Side-chain swaps in an antibody Fv against UPF0235 protein H8F25_00490

Target, from Synechococcaceae: MTGHRHRSPSRHNATAAEHQEEGAKALAVWIQPRASRDAVVGEREGMVAIRLQAPPVDGAANAALLRFLARRLGCPTTAVQLLRGERSRCKWVAVEGVPAAELKRRLLALGDT

Starting Fv: VH: QVQLQQPGAELVKPGASVKLSCKASGYTFTYYGMNWVKQRPGQGLEWIGNILPVLGKVNYNERFKSKATLTVDTSSSTAYMQLSSLTSDDSAVYYCARGYSPIGGFAYWGQGTLVTVSA VL: EIVMTQAAPSVPVTPGESVSISCRSSKSLQNIDGIDYLYWFLQRPGQSPQLLIYRASERFSGVPDRFSGSGSGTAFTLRISRVEAEDVGVYYCLQVMDTPMTFGAGTKLELK

The starting Fv covers the target's Gly74–Pro76 loop and neighboring helices, the strand holding Gln81 and Leu83, and the Glu96–Pro99 loop. Binder residues are marked heavy or light; all others are the target's. Numbering runs sequentially along each chain, not by an antibody scheme. Every structure and effect here is computed, with nothing measured in a lab. Each step is compared with the baseline, the best design so far.

1. What does heavy Asn59→Pro / light Tyr37→Phe do? Result: The pair is predicted to be harmless, and the baseline stays. In CDR-L1, light Phe37 still rests against Cys75 and Pro76 but lacks the hydroxyl that hydrogen-bonded to the Gly74 and Cys75 backbone. Heavy position 59 gives up a faint touch on Gln81. New bonds, from heavy Asn50 to Glu96 and heavy Lys57 to Glu86, may compensate.

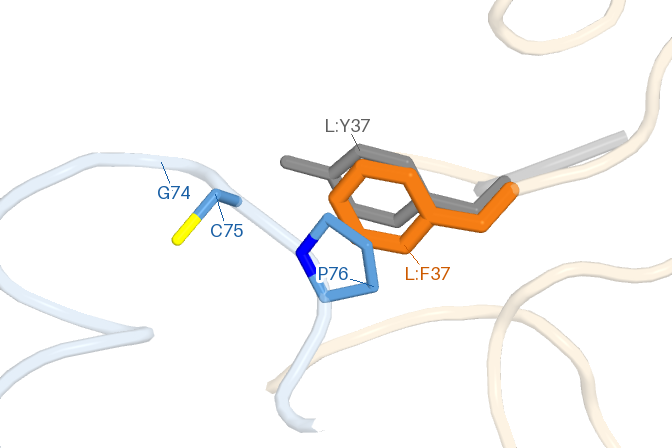
Light Tyr37→Phe beside Gly74, Cys75 and Pro76, with the old side chain gray, the new one orange and target residues blue. Each close-up shows one of several predicted models, with close polar atoms joined by dashes; the text counts only contacts that most of the models share.

2. How does heavy Tyr100→His / light Tyr37→Leu fare? Result: It is predicted to be damaging and is dropped. Heavy Tyr100, in CDR-H3, lay against Cys75, Pro76, Ala79 and Glu96, while light Tyr37 shared Cys75 and Pro76. The variant cannot be placed reliably, but shrinking both rings plausibly leaves this patch poorly covered.

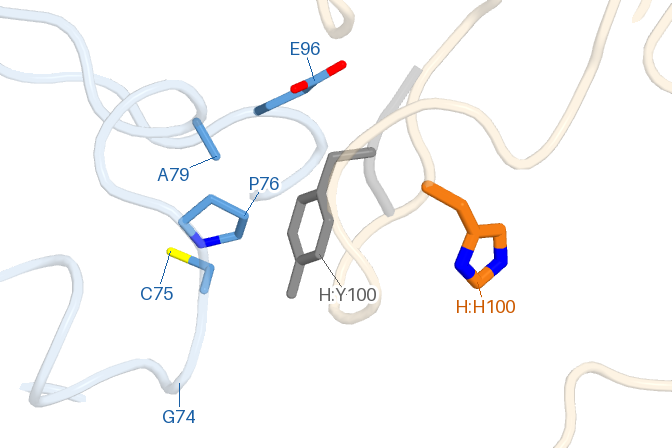
Heavy Tyr100→His near Cys75, Pro76, Ala79 and Glu96.

3. What follows from light Arg55→Tyr / light Asp98→His? Result: The predicted effect is negative, so the baseline stands. Light Arg55, in CDR-L2, hydrogen-bonded to the Gly74 backbone, and light Asp98, in CDR-L3, only grazed Thr78. The variant's pose is too uncertain to show which swap is responsible.

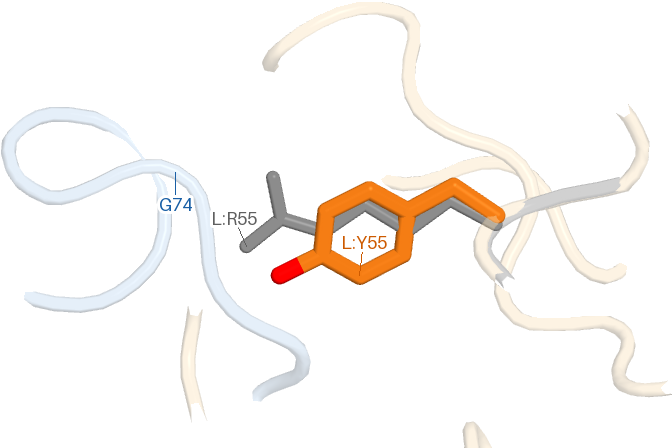
Light Arg55→Tyr near Gly74, with the variant laid onto the earlier pose.

4. What about heavy Leu52→Phe / light Tyr37→Trp? Result: This is predicted to strengthen binding greatly and becomes the baseline. In CDR-H2, heavy Leu52 met only Gln81, whereas Phe also reaches Leu83, Ala94 and Glu96. Light Trp37 trades tyrosine's hydrogen bonds for a broad ring across Gly74, Cys75 and Pro76. The bonds from heavy Tyr100 to Glu96 and light Arg55 to Gly74 also go, suggesting that wider surface coverage outweighs them. Neither swap can be credited alone.

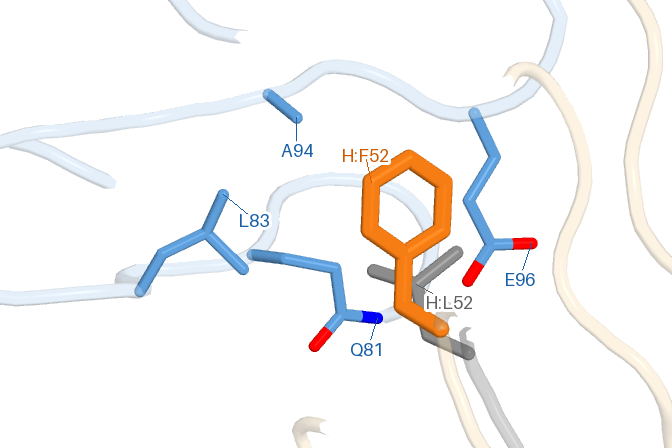
Heavy Leu52→Phe among Gln81, Leu83, Ala94 and Glu96.

5. Where does heavy Tyr32→His / heavy Tyr100→Asn lead? Result: It ranks worse and is set aside. Heavy Tyr32, in CDR-H1, leaned on Gly97, which His hardly reaches. Heavy Asn100 leaves Cys75, Pro76 and Ala79 and merely brushes Glu96. The smaller, more polar side chains seem unable to fill the space the tyrosines occupied.

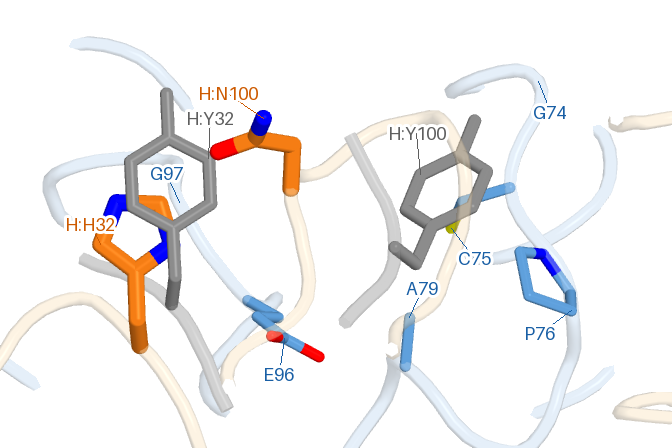
Heavy Tyr100→Asn and heavy Tyr32→His near Cys75, Pro76, Ala79, Glu96 and Gly97.

6. What is the effect of heavy Tyr32→Phe / heavy Gly99→Arg? Result: The pair is predicted to be helpful and is carried forward. Heavy Phe32 keeps Gly97 and adds Glu96. In CDR-H3, heavy Gly99 scarcely met Glu96, while Arg stretches along Ala79 and Glu96 and hydrogen-bonds to Thr78. Filling the room left by glycine may contribute, though both swaps add contact and heavy Phe52 loses Leu83 and Ala94.

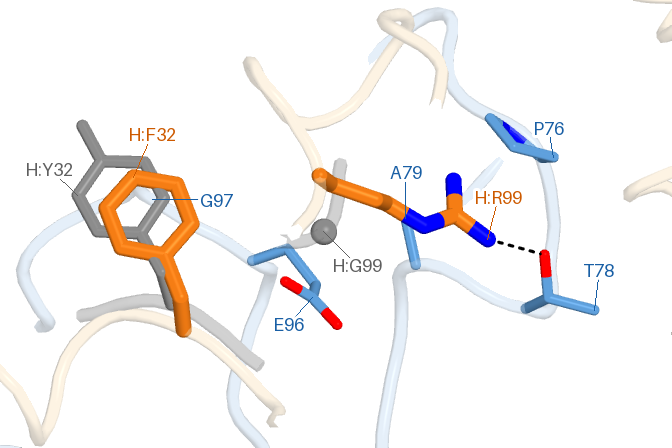
Heavy Gly99→Arg and heavy Tyr32→Phe near Thr78, Ala79, Glu96 and Gly97.

7. How does heavy Leu55→Lys / heavy Ile103→Glu compare? Result: It ranks about the same, leaving the baseline in place. In CDR-H2, heavy position 55 exchanges contact with Leu83 and Arg84 for a salt bridge to Glu22. Its positive charge now sits near Arg84, which may cancel the benefit. Heavy Glu103, in CDR-H3, touches Cys75 as Ile did.

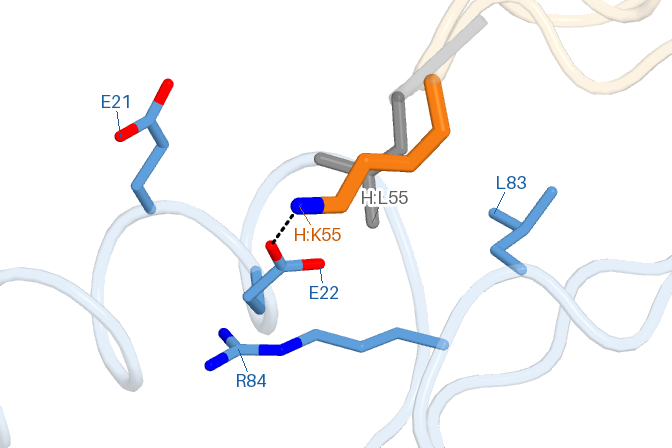
Heavy Leu55→Lys near Glu22, Leu83 and Arg84.

8. What comes of heavy Pro102→Gln / light Ile32→Asp? Result: Both are predicted to be tolerated, but neither is kept. Heavy Pro102, in CDR-H3, sat against Val95 and Glu96; Gln meets Cys75 and Val98 and makes a backbone hydrogen bond with Glu96. Light position 32, in CDR-L1, turns its contact with Arg71 into a salt bridge. The new polar bonds may only repay the cost of shedding water.

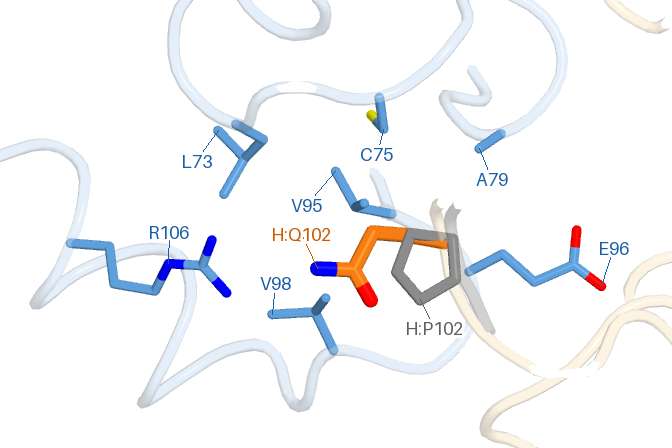
Heavy Pro102→Gln near Cys75, Val95, Glu96 and Val98.

9. What happens with heavy Phe52→Tyr / light Asp98→Glu? Result: The predicted effect is neutral, and the baseline holds. Heavy Tyr52 retains Gln81 and picks up Leu83 and Ala94 in place of Glu96, so either ring appears to suit this surface. Light Glu98 stays at the fringe of Thr78 despite its extra length.

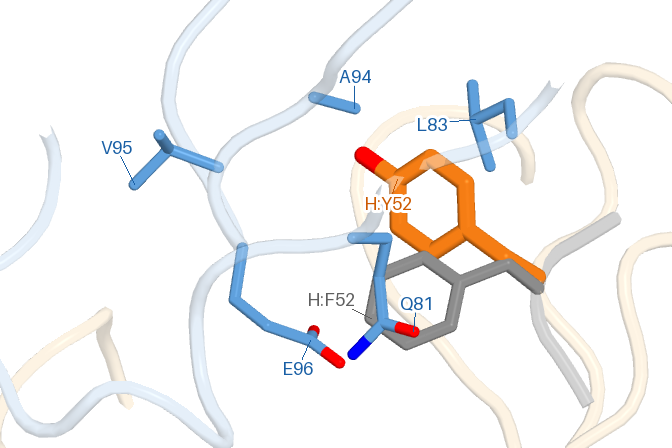
Heavy Phe52→Tyr among Gln81, Leu83, Ala94 and Glu96.

10. And heavy Asn59→Leu / light Asp98→Tyr? Result: These swaps are predicted to be harmless and are not adopted. Heavy Asn59, in CDR-H2, now hydrogen-bonds to Gln81 in the baseline, something the Leu side chain cannot do. That bond looks dispensable, although a salt bridge from heavy Lys57 to Glu86 may mask its loss. Light Tyr98 hardly engages Thr78.

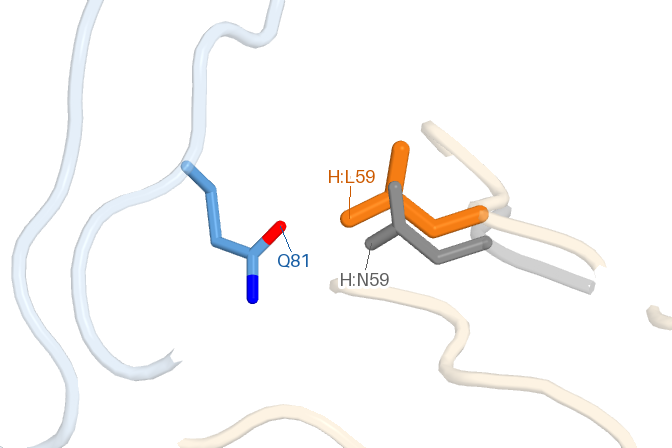
Heavy Asn59→Leu beside Gln81.

11. How does heavy Thr30→Trp / heavy Arg99→Trp turn out? Result: It ranks level with the baseline, which stays. In CDR-H1, heavy Trp30 contacts Lys25 just as Thr did. Heavy Trp99 loses arginine's hydrogen bond but covers Pro76, Thr78, Ala79 and Glu96. This suggests that the position needs bulk more than positive charge.

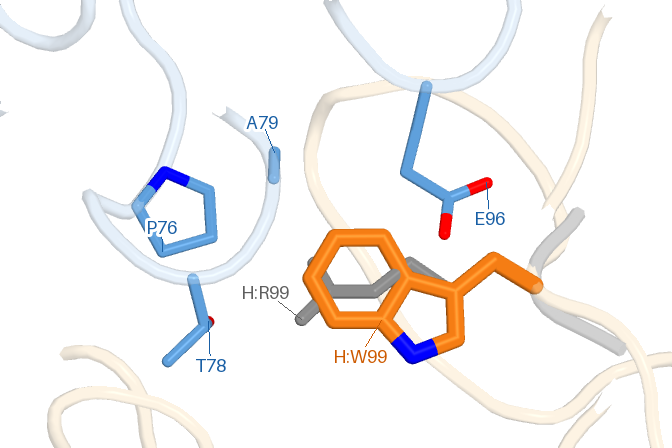
Heavy Arg99→Trp among Pro76, Thr78, Ala79 and Glu96.

12. What does heavy Gly33→Ser / heavy Lys57→Val bring? Result: The pair is predicted to be advantageous and becomes the baseline. In CDR-H1, heavy Ser33 keeps glycine's backbone hydrogen bond to Glu96 and adds one through its hydroxyl. In CDR-H2, heavy Val57 gives up lysine's bond to the Leu82 backbone, keeps Leu83 and gains Gln81. A small donor beside an acid and a compact nonpolar group against the strand are both plausible contributors.

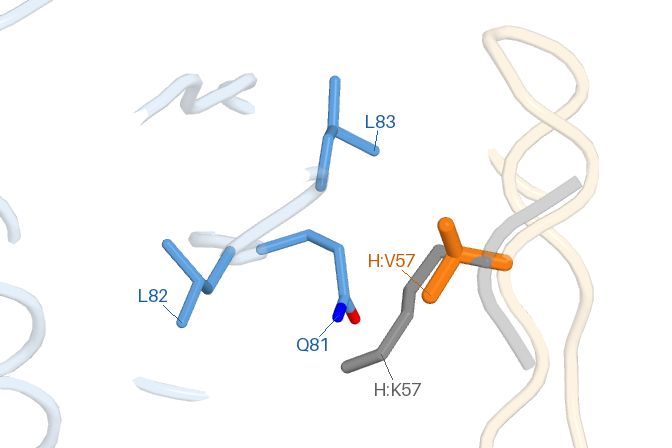
Heavy Lys57→Val beside Gln81, Leu82 and Leu83.

13. What is the outcome of heavy Tyr31→Asp / light Trp37→Phe? Result: It is predicted to weaken binding and is discarded. In CDR-H1, heavy Asp31 preserves the backbone hydrogen bond with Gly97 but loses the ring that lay on Pro99. Light Phe37 holds Cys75 and Pro76 without reaching Gly74. Reduced coverage of either loop could account for the drop.

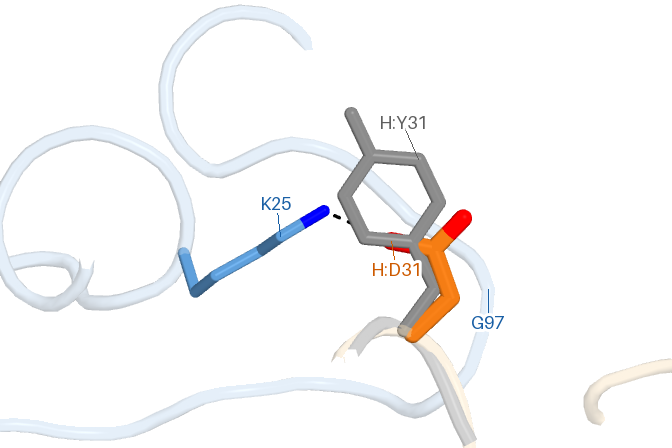
Heavy Tyr31→Asp near Lys25 and Gly97, with the old binder laid onto the new pose.

14. How about heavy Phe32→Arg / light Asp33→Asn? Result: This is predicted to be harmful, and the baseline remains. Heavy Arg32 keeps Gly97 but loses Glu96, despite their opposite charges. Light Asp33, in CDR-L1, forms a salt bridge with Arg71 in the baseline, while neutral Asn only skims it. The missing ring, the missing charge or both may be responsible.

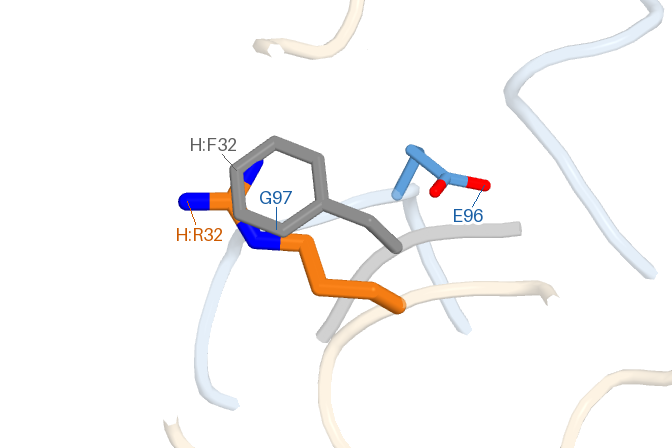
Heavy Phe32→Arg beside Glu96 and Gly97.

15. What does heavy Phe52→Leu / light Met97→Arg change? Result: It ranks far worse and is dropped. Heavy Leu52 keeps Gln81 but loses Glu96. In CDR-L3, light Met97 made a backbone hydrogen bond to Thr77, whereas Arg sits loosely by Thr77 and Thr78, and the whole pose moves. Together with step 4, this points to a preference for a ring at heavy 52, though the arginine could also drive the loss.

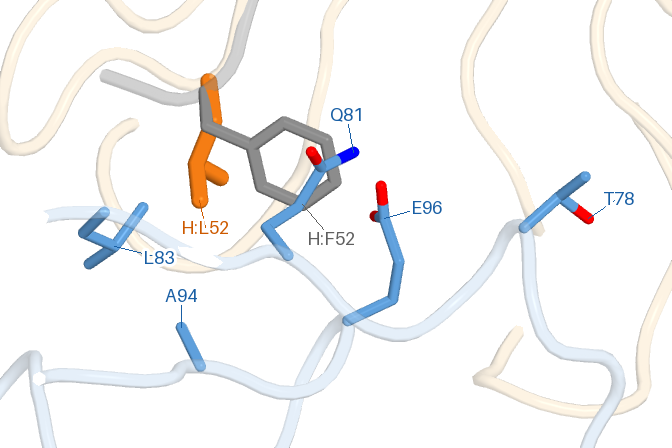
Heavy Phe52→Leu near Gln81, Leu83, Ala94 and Glu96.

16. Where does heavy Leu55→Phe / light Ile32→Leu land? Result: The pair is predicted to be tolerated, with no change of baseline. Heavy Phe55 adds Glu22 to its contacts with Leu83 and Arg84, and light Leu32 meets Arg71 as Ile did. The contacts do not explain why the extra reach brings no gain.

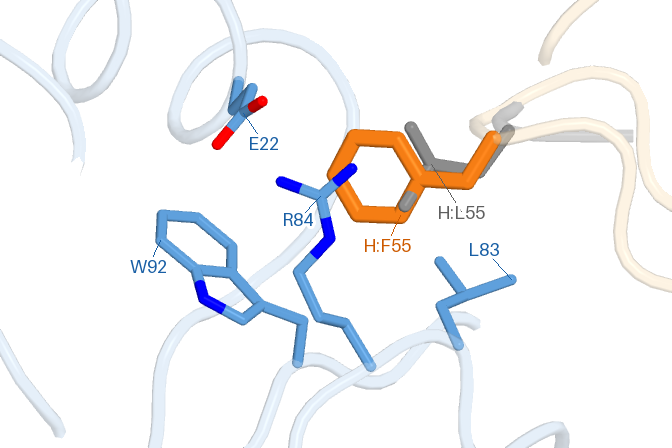
Heavy Leu55→Phe near Glu22, Leu83 and Arg84.

17. What results from light Val96→Gln / light Asp98→Thr? Result: The predicted effect is neutral, and the swaps are not kept. In CDR-L3, light Gln96 loses valine's contact with Pro76 but retains the backbone hydrogen bond to Thr78, which may matter more than the side chain. Light Thr98 remains marginal to Thr78.

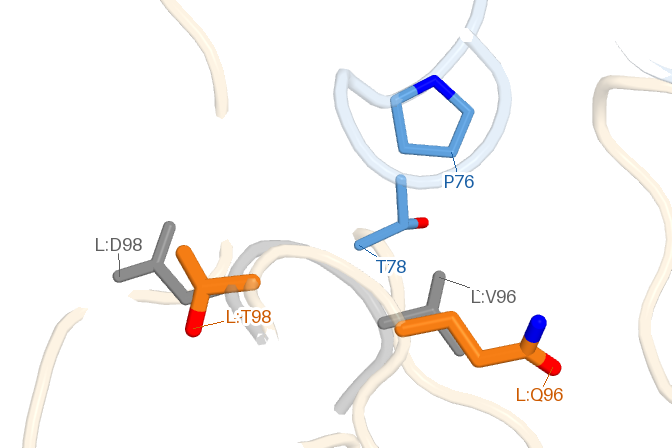
Light Val96→Gln and light Asp98→Thr beside Pro76 and Thr78.

The best design comes from step 12 and ranks far better than the start, with a confidently predicted interface. It carries heavy Tyr32→Phe / heavy Gly33→Ser / heavy Leu52→Phe / heavy Lys57→Val / heavy Gly99→Arg / light Tyr37→Trp.

Final Fv: VH: QVQLQQPGAELVKPGASVKLSCKASGYTFTYFSMNWVKQRPGQGLEWIGNIFPVLGVVNYNERFKSKATLTVDTSSSTAYMQLSSLTSDDSAVYYCARRYSPIGGFAYWGQGTLVTVSA VL: EIVMTQAAPSVPVTPGESVSISCRSSKSLQNIDGIDWLYWFLQRPGQSPQLLIYRASERFSGVPDRFSGSGSGTAFTLRISRVEAEDVGVYYCLQVMDTPMTFGAGTKLELK

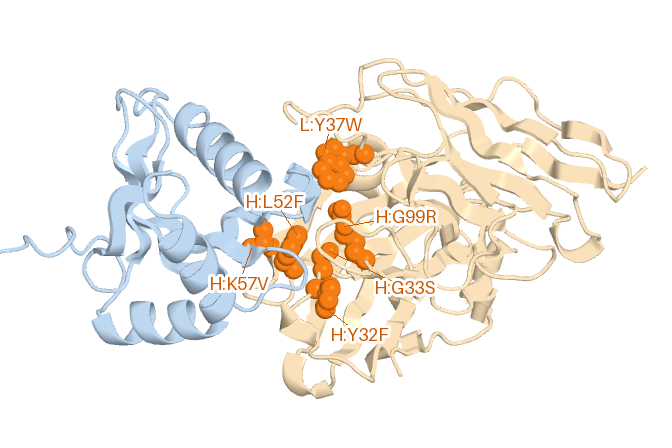
The final complex, with the target pale blue, the binder pale orange and side chains that differ from the start as orange spheres.

What does this target want from a binder? Since every step paired two swaps, single-position preferences are inferences. The predictions favor rings over its loops and strand: Trp at light 37 across Gly74–Pro76, Phe or Tyr at heavy 52 by Gln81, Phe at heavy 32 by Glu96 and Gly97, and Tyr at heavy 31 on Pro99. They also favor a large side chain, Arg or Trp, at heavy 99 by Thr78 and Ala79, Ser at heavy 33 bonding to Glu96, and Val at heavy 57 against Gln81 and Leu83. Light Asp33 opposite Arg71 and the backbone bonds from light 96 and 97 to Thr78 and Thr77 look worth preserving.

Heavy 55 and 59 and light 32 accept varied side chains without predicted gain, as does light 98 in most pairs. The predictions argue against shrinking the interface rings, including heavy Tyr100, and against Asp at heavy 31 or Arg at heavy 32 or light 97. Adding salt bridges at heavy 55 or light 32 offers no predicted advantage.